# Reading a nanobody interface through its mutants

The starting design is a 115-residue nanobody (VHH) against a carrier domain-containing protein from an Acidobacteriota bacterium. All structures here are predicted, and every change in binding is computed rather than measured.

Target sequence: MDRDQALRLVYDAIDVVNHQLPASRRLAKSLDTVIVGPYGSLDSLGLINFVITLEERVTDALTVPVELLDSTALIEEESPFRTVDTLTCFLETLDGPTAEDAEDAEVQP

Starting nanobody: QVQLVESGGALVQPGGSLRLSCAASGFSLSNSYVRWYRQAPGKEREWVAGMLGDRGSTSYEDSVKGRFTISRDDARNTVYLQMNSLKPEDTAVYYCNVYKRREYWGQGTQVTVSS

In silico complex, binder last:
Amino acid sequence: MDRDQALRLVYDAIDVVNHQLPASRRLAKSLDTVIVGPYGSLDSLGLINFVITLEERVTDALTVPVELLDSTALIEEESPFRTVDTLTCFLETLDGPTAEDAEDAEVQP
Amino acid sequence: QVQLVESGGALVQPGGSLRLSCAASGFSLSNSYVRWYRQAPGKEREWVAGMLGDRGSTSYEDSVKGRFTISRDDARNTVYLQMNSLKPEDTAVYYCNVYKRREYWGQGTQVTVSS
């Protein structure tokens, strides 16, 4: 997916979780915003909600199932989920359907 | 179907070197998020190294920085882990992990560092 699309999906997920946060704890829409890490505003439940929301948005955008929540990347020291910028770069590595993913394309009318 | 096969694990003396390979089939490794993990007996699996996409940065767990190098060869559809200055603490089963829309794991290759 291209960078502009990836960034919009990250910001949409931030908007969703911000509705559940008091104003003083809301995430800024900036490339430097920390999502996972020692300076991040989200607790464990907030992070799970963010990732579920993002997974839904990315799945819809790519038109194929994407699994983000079960990734060990969320907990590793140099996680791609650390900031908006690194997460956007990670989403840019994700592809929609390819010929290699299906012997027969999903049925299309 | 995606398959990841690690190879190159061996018994080696302290200070030695090994290169692990992870060959992918069923999809292209090009521009994917690739990682190496390891699990020592009785311990949790731990992250070792990662490479985000074709142009992304590489990253390493502190205890392996300067000794291990992750790389990929797109023509062979293979990820490598070059391990230098091996220590007994590096003894573990090493796993390849690739994220392409979900995680895929290899079966592991045993590295043993012992005098």

Numbering runs sequentially along each chain, without an antibody scheme.

Binder Y33 and L52 lie against the target's helical F90, with Y33 also reaching P80 and L52 reaching C89. Binder Y33, R35 and Y37 make polar contacts with target E76. In CDR3, Y99 rests on target F90 and L94, while K100, R101 and R102 form salt bridges with target D95, D101 and E67, respectively. All mutations are in the binder, and each mutant is built from and compared with the best design so far.

## R35F/G53E

Problem: Does R35F/G53E reduce predicted binding to the target?

Solution: Yes, sharply, and no reliable pose emerges. In CDR1, R35 hydrogen-bonds to target T72, packs against A73 and pairs with E76. Phenylalanine can make neither polar interaction. G53E also adds bulk and charge to CDR2 beside target T93, so either mutation could be responsible.

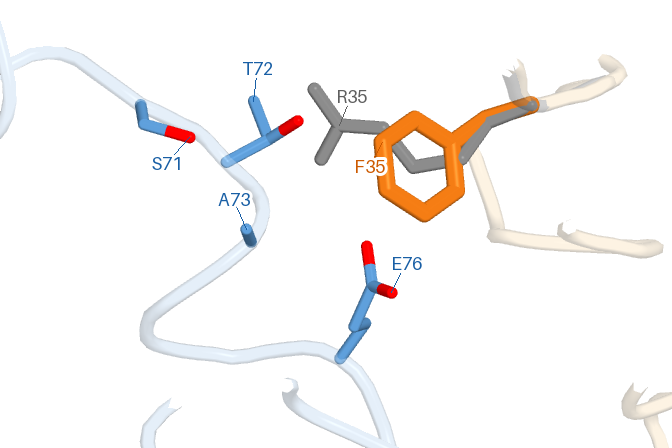
R35F is laid onto the earlier pose near target T72, A73 and E76, with the old side chain gray, the new one orange and target residues blue. Only one of the repeated predictions is pictured each time, with dashes for its possible hydrogen bonds; the text goes by what most predictions agree on, which may be fewer bonds.

## K100A/R102E

Problem: Does K100A/R102E hurt the binder's modelled binding?

Solution: Yes, badly, leaving the placement uncertain. These CDR3 residues form salt bridges with target D95 and E67. Alanine removes the first, and glutamate would face the second with a like charge. Their separate costs are unknown.

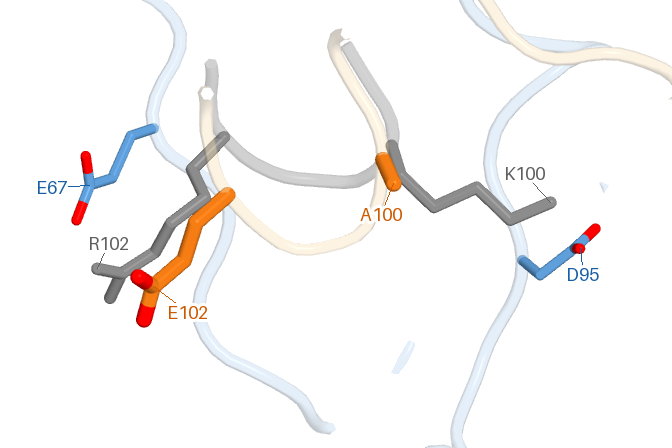
K100A/R102E is overlaid on the earlier pose with target E67 and D95.

## G26Y/S57Y

Problem: Is the binder predicted to bind better with G26Y/S57Y?

Solution: Yes, better. In CDR2, S57 has no lasting contact, whereas Y57 hydrogen-bonds to target D85 and packs against T86 and C89. Tyrosine offers both reach and a polar tip. Position 26, in CDR1, only grazes target E100 before and after. Elsewhere, binder Y33 and L52 gain packing, while S28, Y99 and R102 lose contacts. Y57 is the likelier contributor, though it is not tested alone. Both mutations are carried forward.

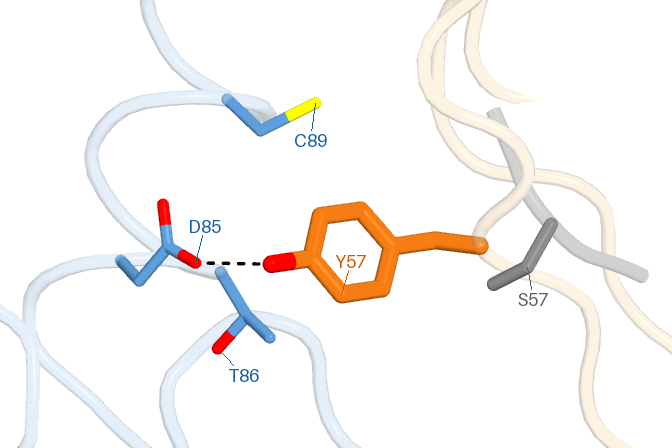
S57Y is shown with target D85, T86 and C89.

## S32L

Problem: Is S32L a predicted gain, loss or neutral change for binding?

Solution: A large loss. S32, in CDR1, only brushes target T93. Leucine finds no stable contact, and the binder adopts a different pose. So faint a contact hardly explains the result; serine may help shape the loop.

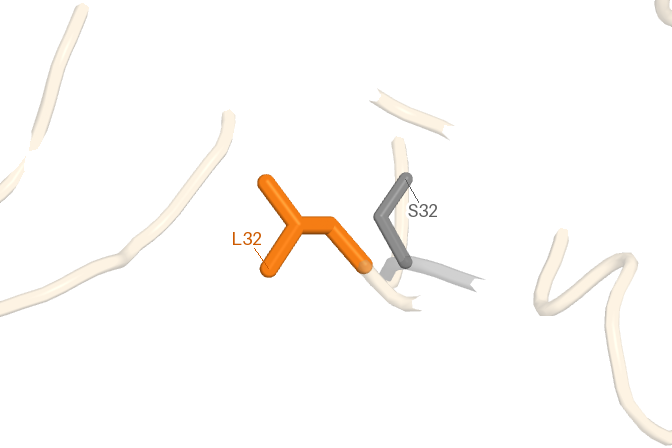
S32L is shown with the old binder laid onto the new pose and no target residue close enough to draw.

## G53L

Problem: What is the computed verdict on G53L?

Solution: Strongly unfavourable, with much weaker predicted binding and no dependable pose. Binder G53 lightly touches target C89 and T93. Leucine may crowd that helix, or CDR2 may need a backbone shape that comes easily only to glycine.

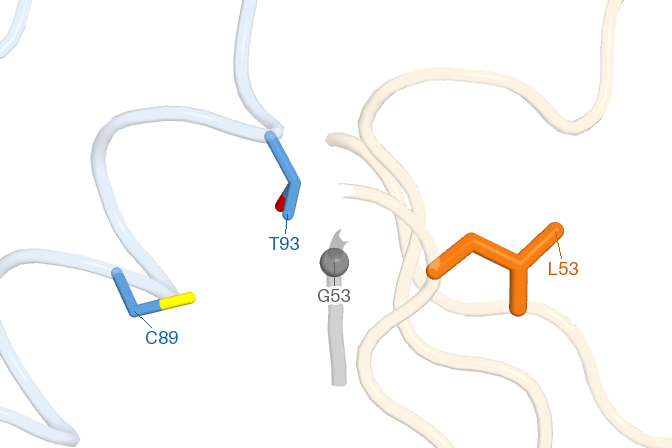
G53L is superimposed on the earlier pose beside target C89 and T93.

## Y33R

Problem: Is Y33R expected to reduce binding?

Solution: Yes, it reduces it. In CDR1, Y33 packs against target A73, P80 and F90 and hydrogen-bonds to E76. Arginine keeps only the P80 and F90 contacts, and binder R35 and Y37 lose their hydrogen bonds to target T72. Despite the acidic neighbourhood, a flat ring seems to fit better than a flexible positive chain.

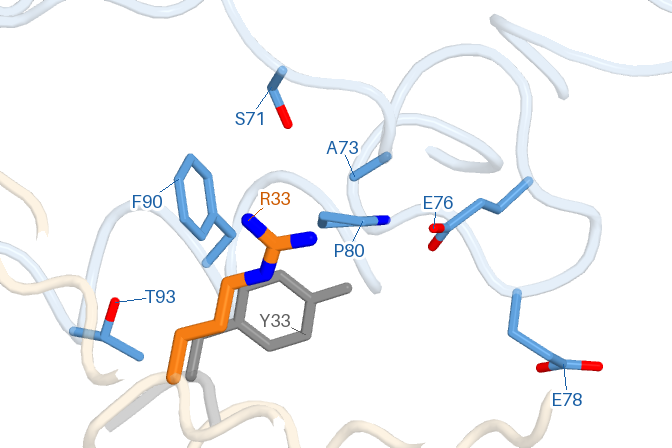
Y33R is shown among target residues including A73, E76, P80 and F90.

## Y33G

Problem: Does Y33G hurt predicted binding?

Solution: Yes, severely, and the binder has no convincing placement. Glycine removes both the ring that covers target A73, P80 and F90 and the hydroxyl that meets E76. Arginine retains some packing and costs less, which suggests that filling this space matters.

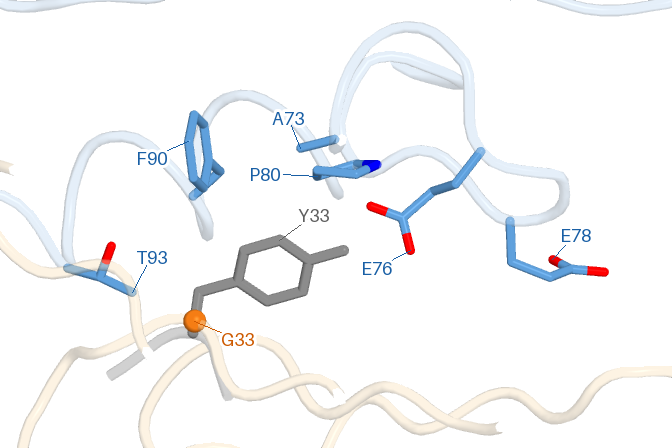
Y33G is placed on the earlier pose near target A73, E76, P80 and F90.

## R102M

Problem: Does the binder bind better with R102M in the model?

Solution: No, about the same. In the best design so far, this CDR3 arginine only skims target E67, so there is little to lose. Methionine makes no persistent contact. Binder R101 loses its salt bridge to target D95 without evident cost. The mutation is not kept.

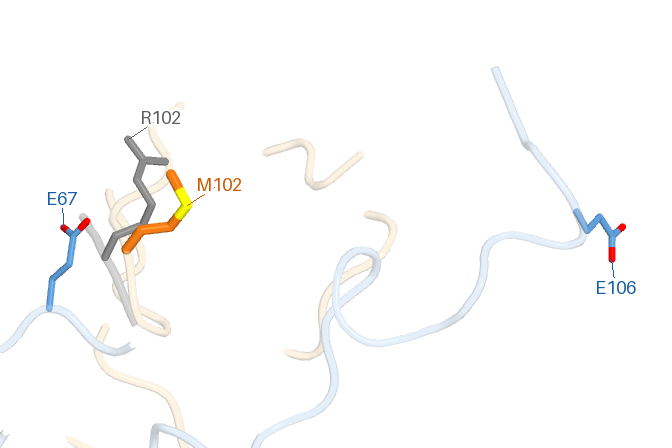
R102M is shown with target E67 and E106.

## R55K/R101Y

Problem: Should R55K/R101Y be labelled a gain, a loss or neutral for predicted binding?

Solution: A loss. In CDR2, R55 pairs with target D85 and E92 and packs against C89, though it lies near the like-charged R3. Lysine keeps the charge but none of the contacts.

Binder R101 packs against target V64 and V66, hydrogen-bonds to the backbone of D95 and G96, and pairs with D95 and D101. Tyrosine gives these up, keeping a backbone bond to target E67 and adding packing on P97. Either mutation could explain the decline.

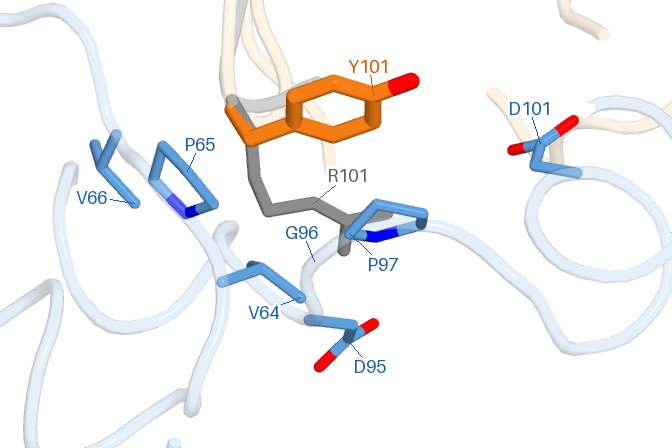
R101Y is shown with target residues including V64, V66, D95, P97 and D101.

## R101D

Problem: What verdict does the prediction give on R101D?

Solution: Very unfavourable, with far weaker modelled binding and no settled pose. Aspartate is short and negative where arginine reaches across target V64 and V66 toward D95 and D101. Lost packing and charge repulsion probably both contribute.

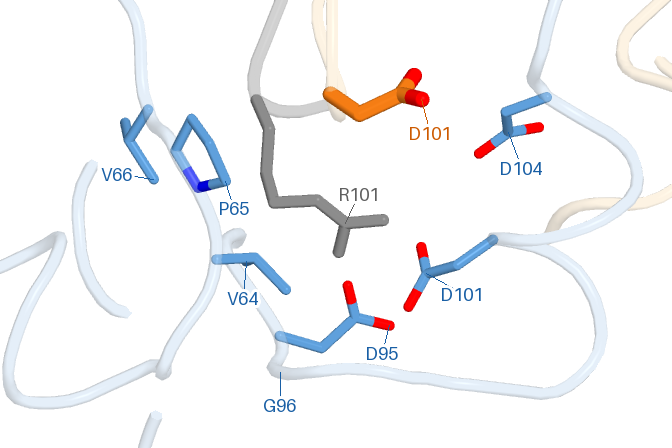
R101D is overlaid on the earlier pose near target V64, V66, D95 and D101.

## G53V/R101N

Problem: Does G53V/R101N reduce computed binding?

Solution: Yes, it does. Binder N101 keeps packing on target V66 and hydrogen bonds to the backbone of E67 and D95, but loses V64, G96 and both salt bridges. V53 makes no lasting contact, and neighbouring L52 leaves target P80 and T86. Both mutations are plausible causes.

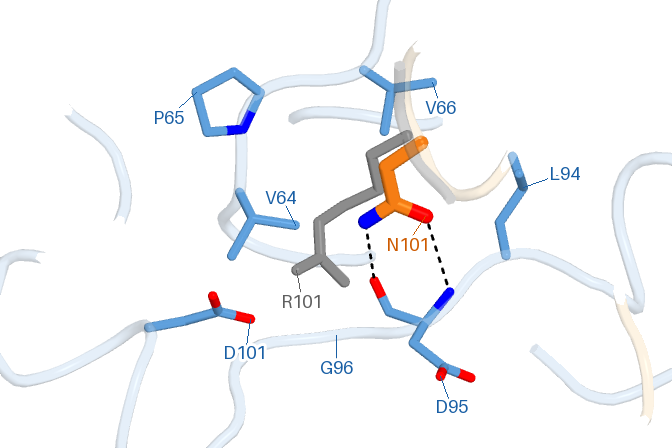
R101N is shown with target residues including V64, V66, D95 and D101.

## L52F/S59T

Problem: Is L52F/S59T predicted to hurt binding?

Solution: Yes, it hurts. In CDR2, L52 packs against target P80, T86, C89 and F90; phenylalanine keeps all but C89. Position 59 touches target E78 as either serine or threonine. Binder Y33 and R35 lose hydrogen bonds to target E76 and T72, respectively. The larger ring may unsettle its neighbours, but T59 cannot be ruled out.

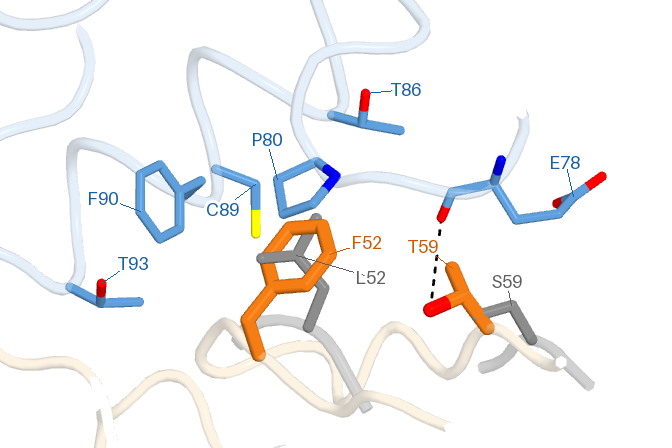
L52F/S59T is shown with target residues including E78, P80, T86, C89 and F90.

## L52Q/R55M

Problem: Is modelled binding better with L52Q/R55M?

Solution: No, far worse, and no pose can be trusted. Glutamine brings a polar amide to the largely nonpolar patch around target P80, C89 and F90. Methionine cannot replace R55's salt bridges to target D85 and E92. The blame cannot be divided between them.

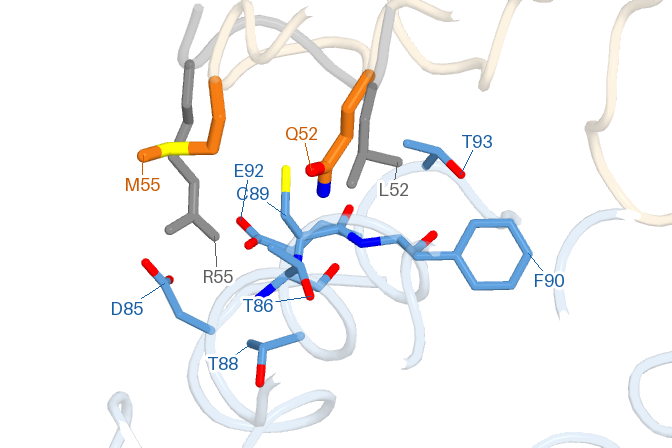
L52Q/R55M is laid onto the earlier pose near target D85, C89, F90 and E92.

## G53I

Problem: Is G53I a gain, a loss or neutral for expected binding?

Solution: A large loss, with no reliable pose. Like leucine, isoleucine puts a bulky group where glycine just meets target C89 and T93. The mutant containing the smaller valine suffers less, which fits limited room, although it also carries a second mutation.

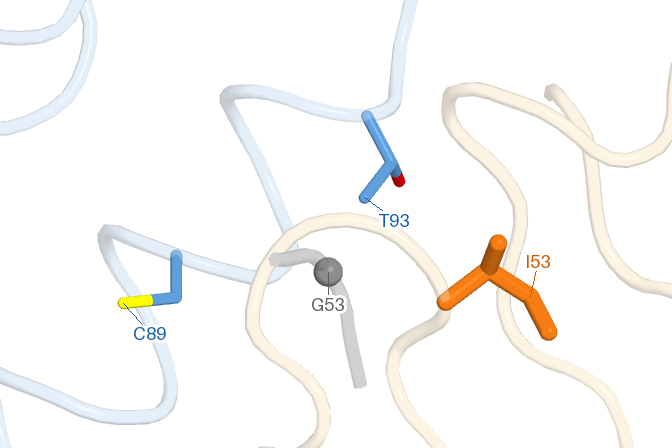
G53I is shown beside target C89 and T93.

## N31G/R55F

Problem: What is the model's verdict on N31G/R55F?

Solution: Strongly unfavourable: predicted binding falls steeply and the placement is unclear. In CDR1, N31 hydrogen-bonds to the backbone of target E92, while R55 pairs with that residue's side chain and with D85. Glycine and phenylalanine lack the groups for these interactions, and either loss may matter.

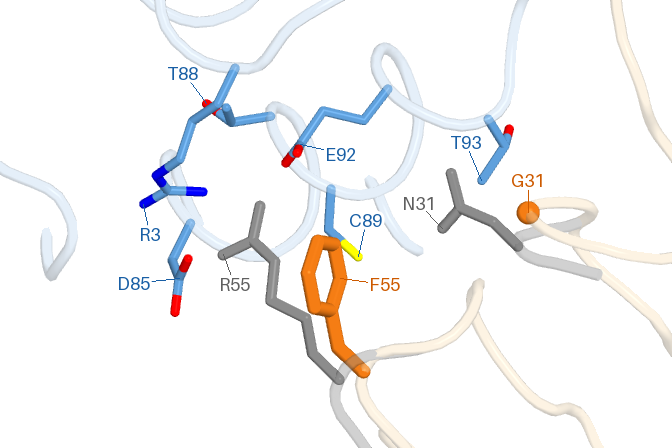
N31G/R55F is superimposed on the earlier pose near target D85, C89 and E92.

## S32G

Problem: Does S32G reduce predicted binding?

Solution: Yes, though less than S32L. Position 32 still just touches target T93, while binder R101 loses its salt bridge to target D95 and its hydrogen bond to G96. The local contact explains little. With both larger and smaller residues faring worse, serine may be supporting CDR1's shape.

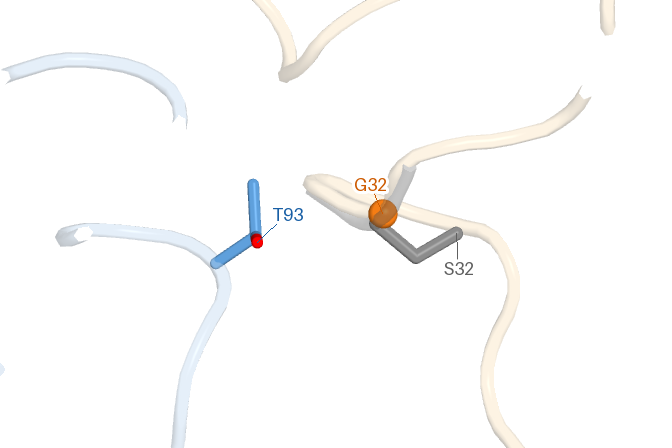
S32G is shown beside target T93.

## Y99L

Problem: Does Y99L hurt the binder's computed binding?

Solution: No, it helps greatly. In CDR3, Y99 hydrogen-bonds to the backbone of target E67 and packs against F90 and L94. Leucine packs against A73 and F90 instead. Binder D62 gains a backbone hydrogen bond with target E77, and K65 a salt bridge with E78, while Y37, W47 and L52 each lose a contact. The compact nonpolar side chain may let the whole binder seat better. The mutation is kept.

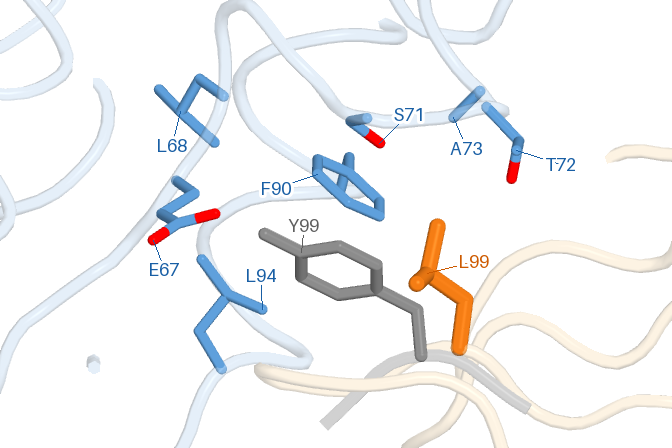
Y99L is shown with target residues including E67, A73, F90 and L94.

## The final design

The best design overall is G26Y/S57Y/Y99L, with a confidently modelled interface and much better predicted binding than the start.

Final nanobody: QVQLVESGGALVQPGGSLRLSCAASYFSLSNSYVRWYRQAPGKEREWVAGMLGDRGYTSYEDSVKGRFTISRDDARNTVYLQMNSLKPEDTAVYYCNVLKRREYWGQGTQVTVSS

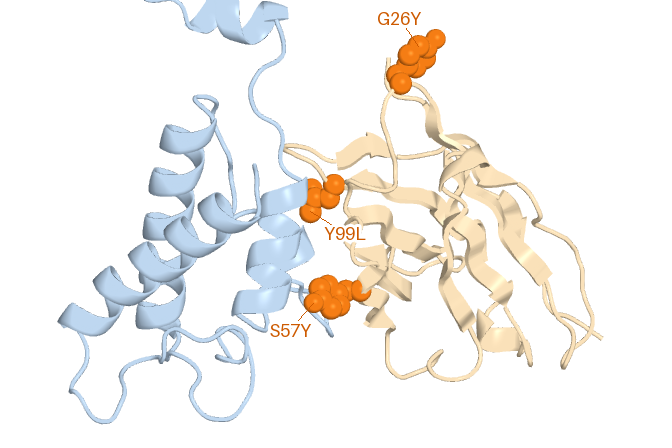
The whole final complex shows the target in pale blue, the binder in pale orange and the side chains that differ from the start as orange spheres.

## What this target wants

The predictions favour a close-fitting nonpolar core around target F90: tyrosine at binder position 33 and leucine at 99 and, on less direct evidence, at 52. Binder Y57 extends the interface toward target D85 and C89, though its benefit is not separated from that of Y26.

Around this core, they favour long positive side chains. Binder R101, which lies across target V64 and V66 and pairs with D101, has the clearest support. Binder R35 meets target E76, K100 meets D95, and R55 rests on C89, but these three are changed only in double mutants. Position 102 tolerates methionine.

The predictions argue against bulk at binder G53, leucine or glycine at S32, removing the ring at 33, and negative charge at 101. Even residues that hardly touch the target can be costly to change.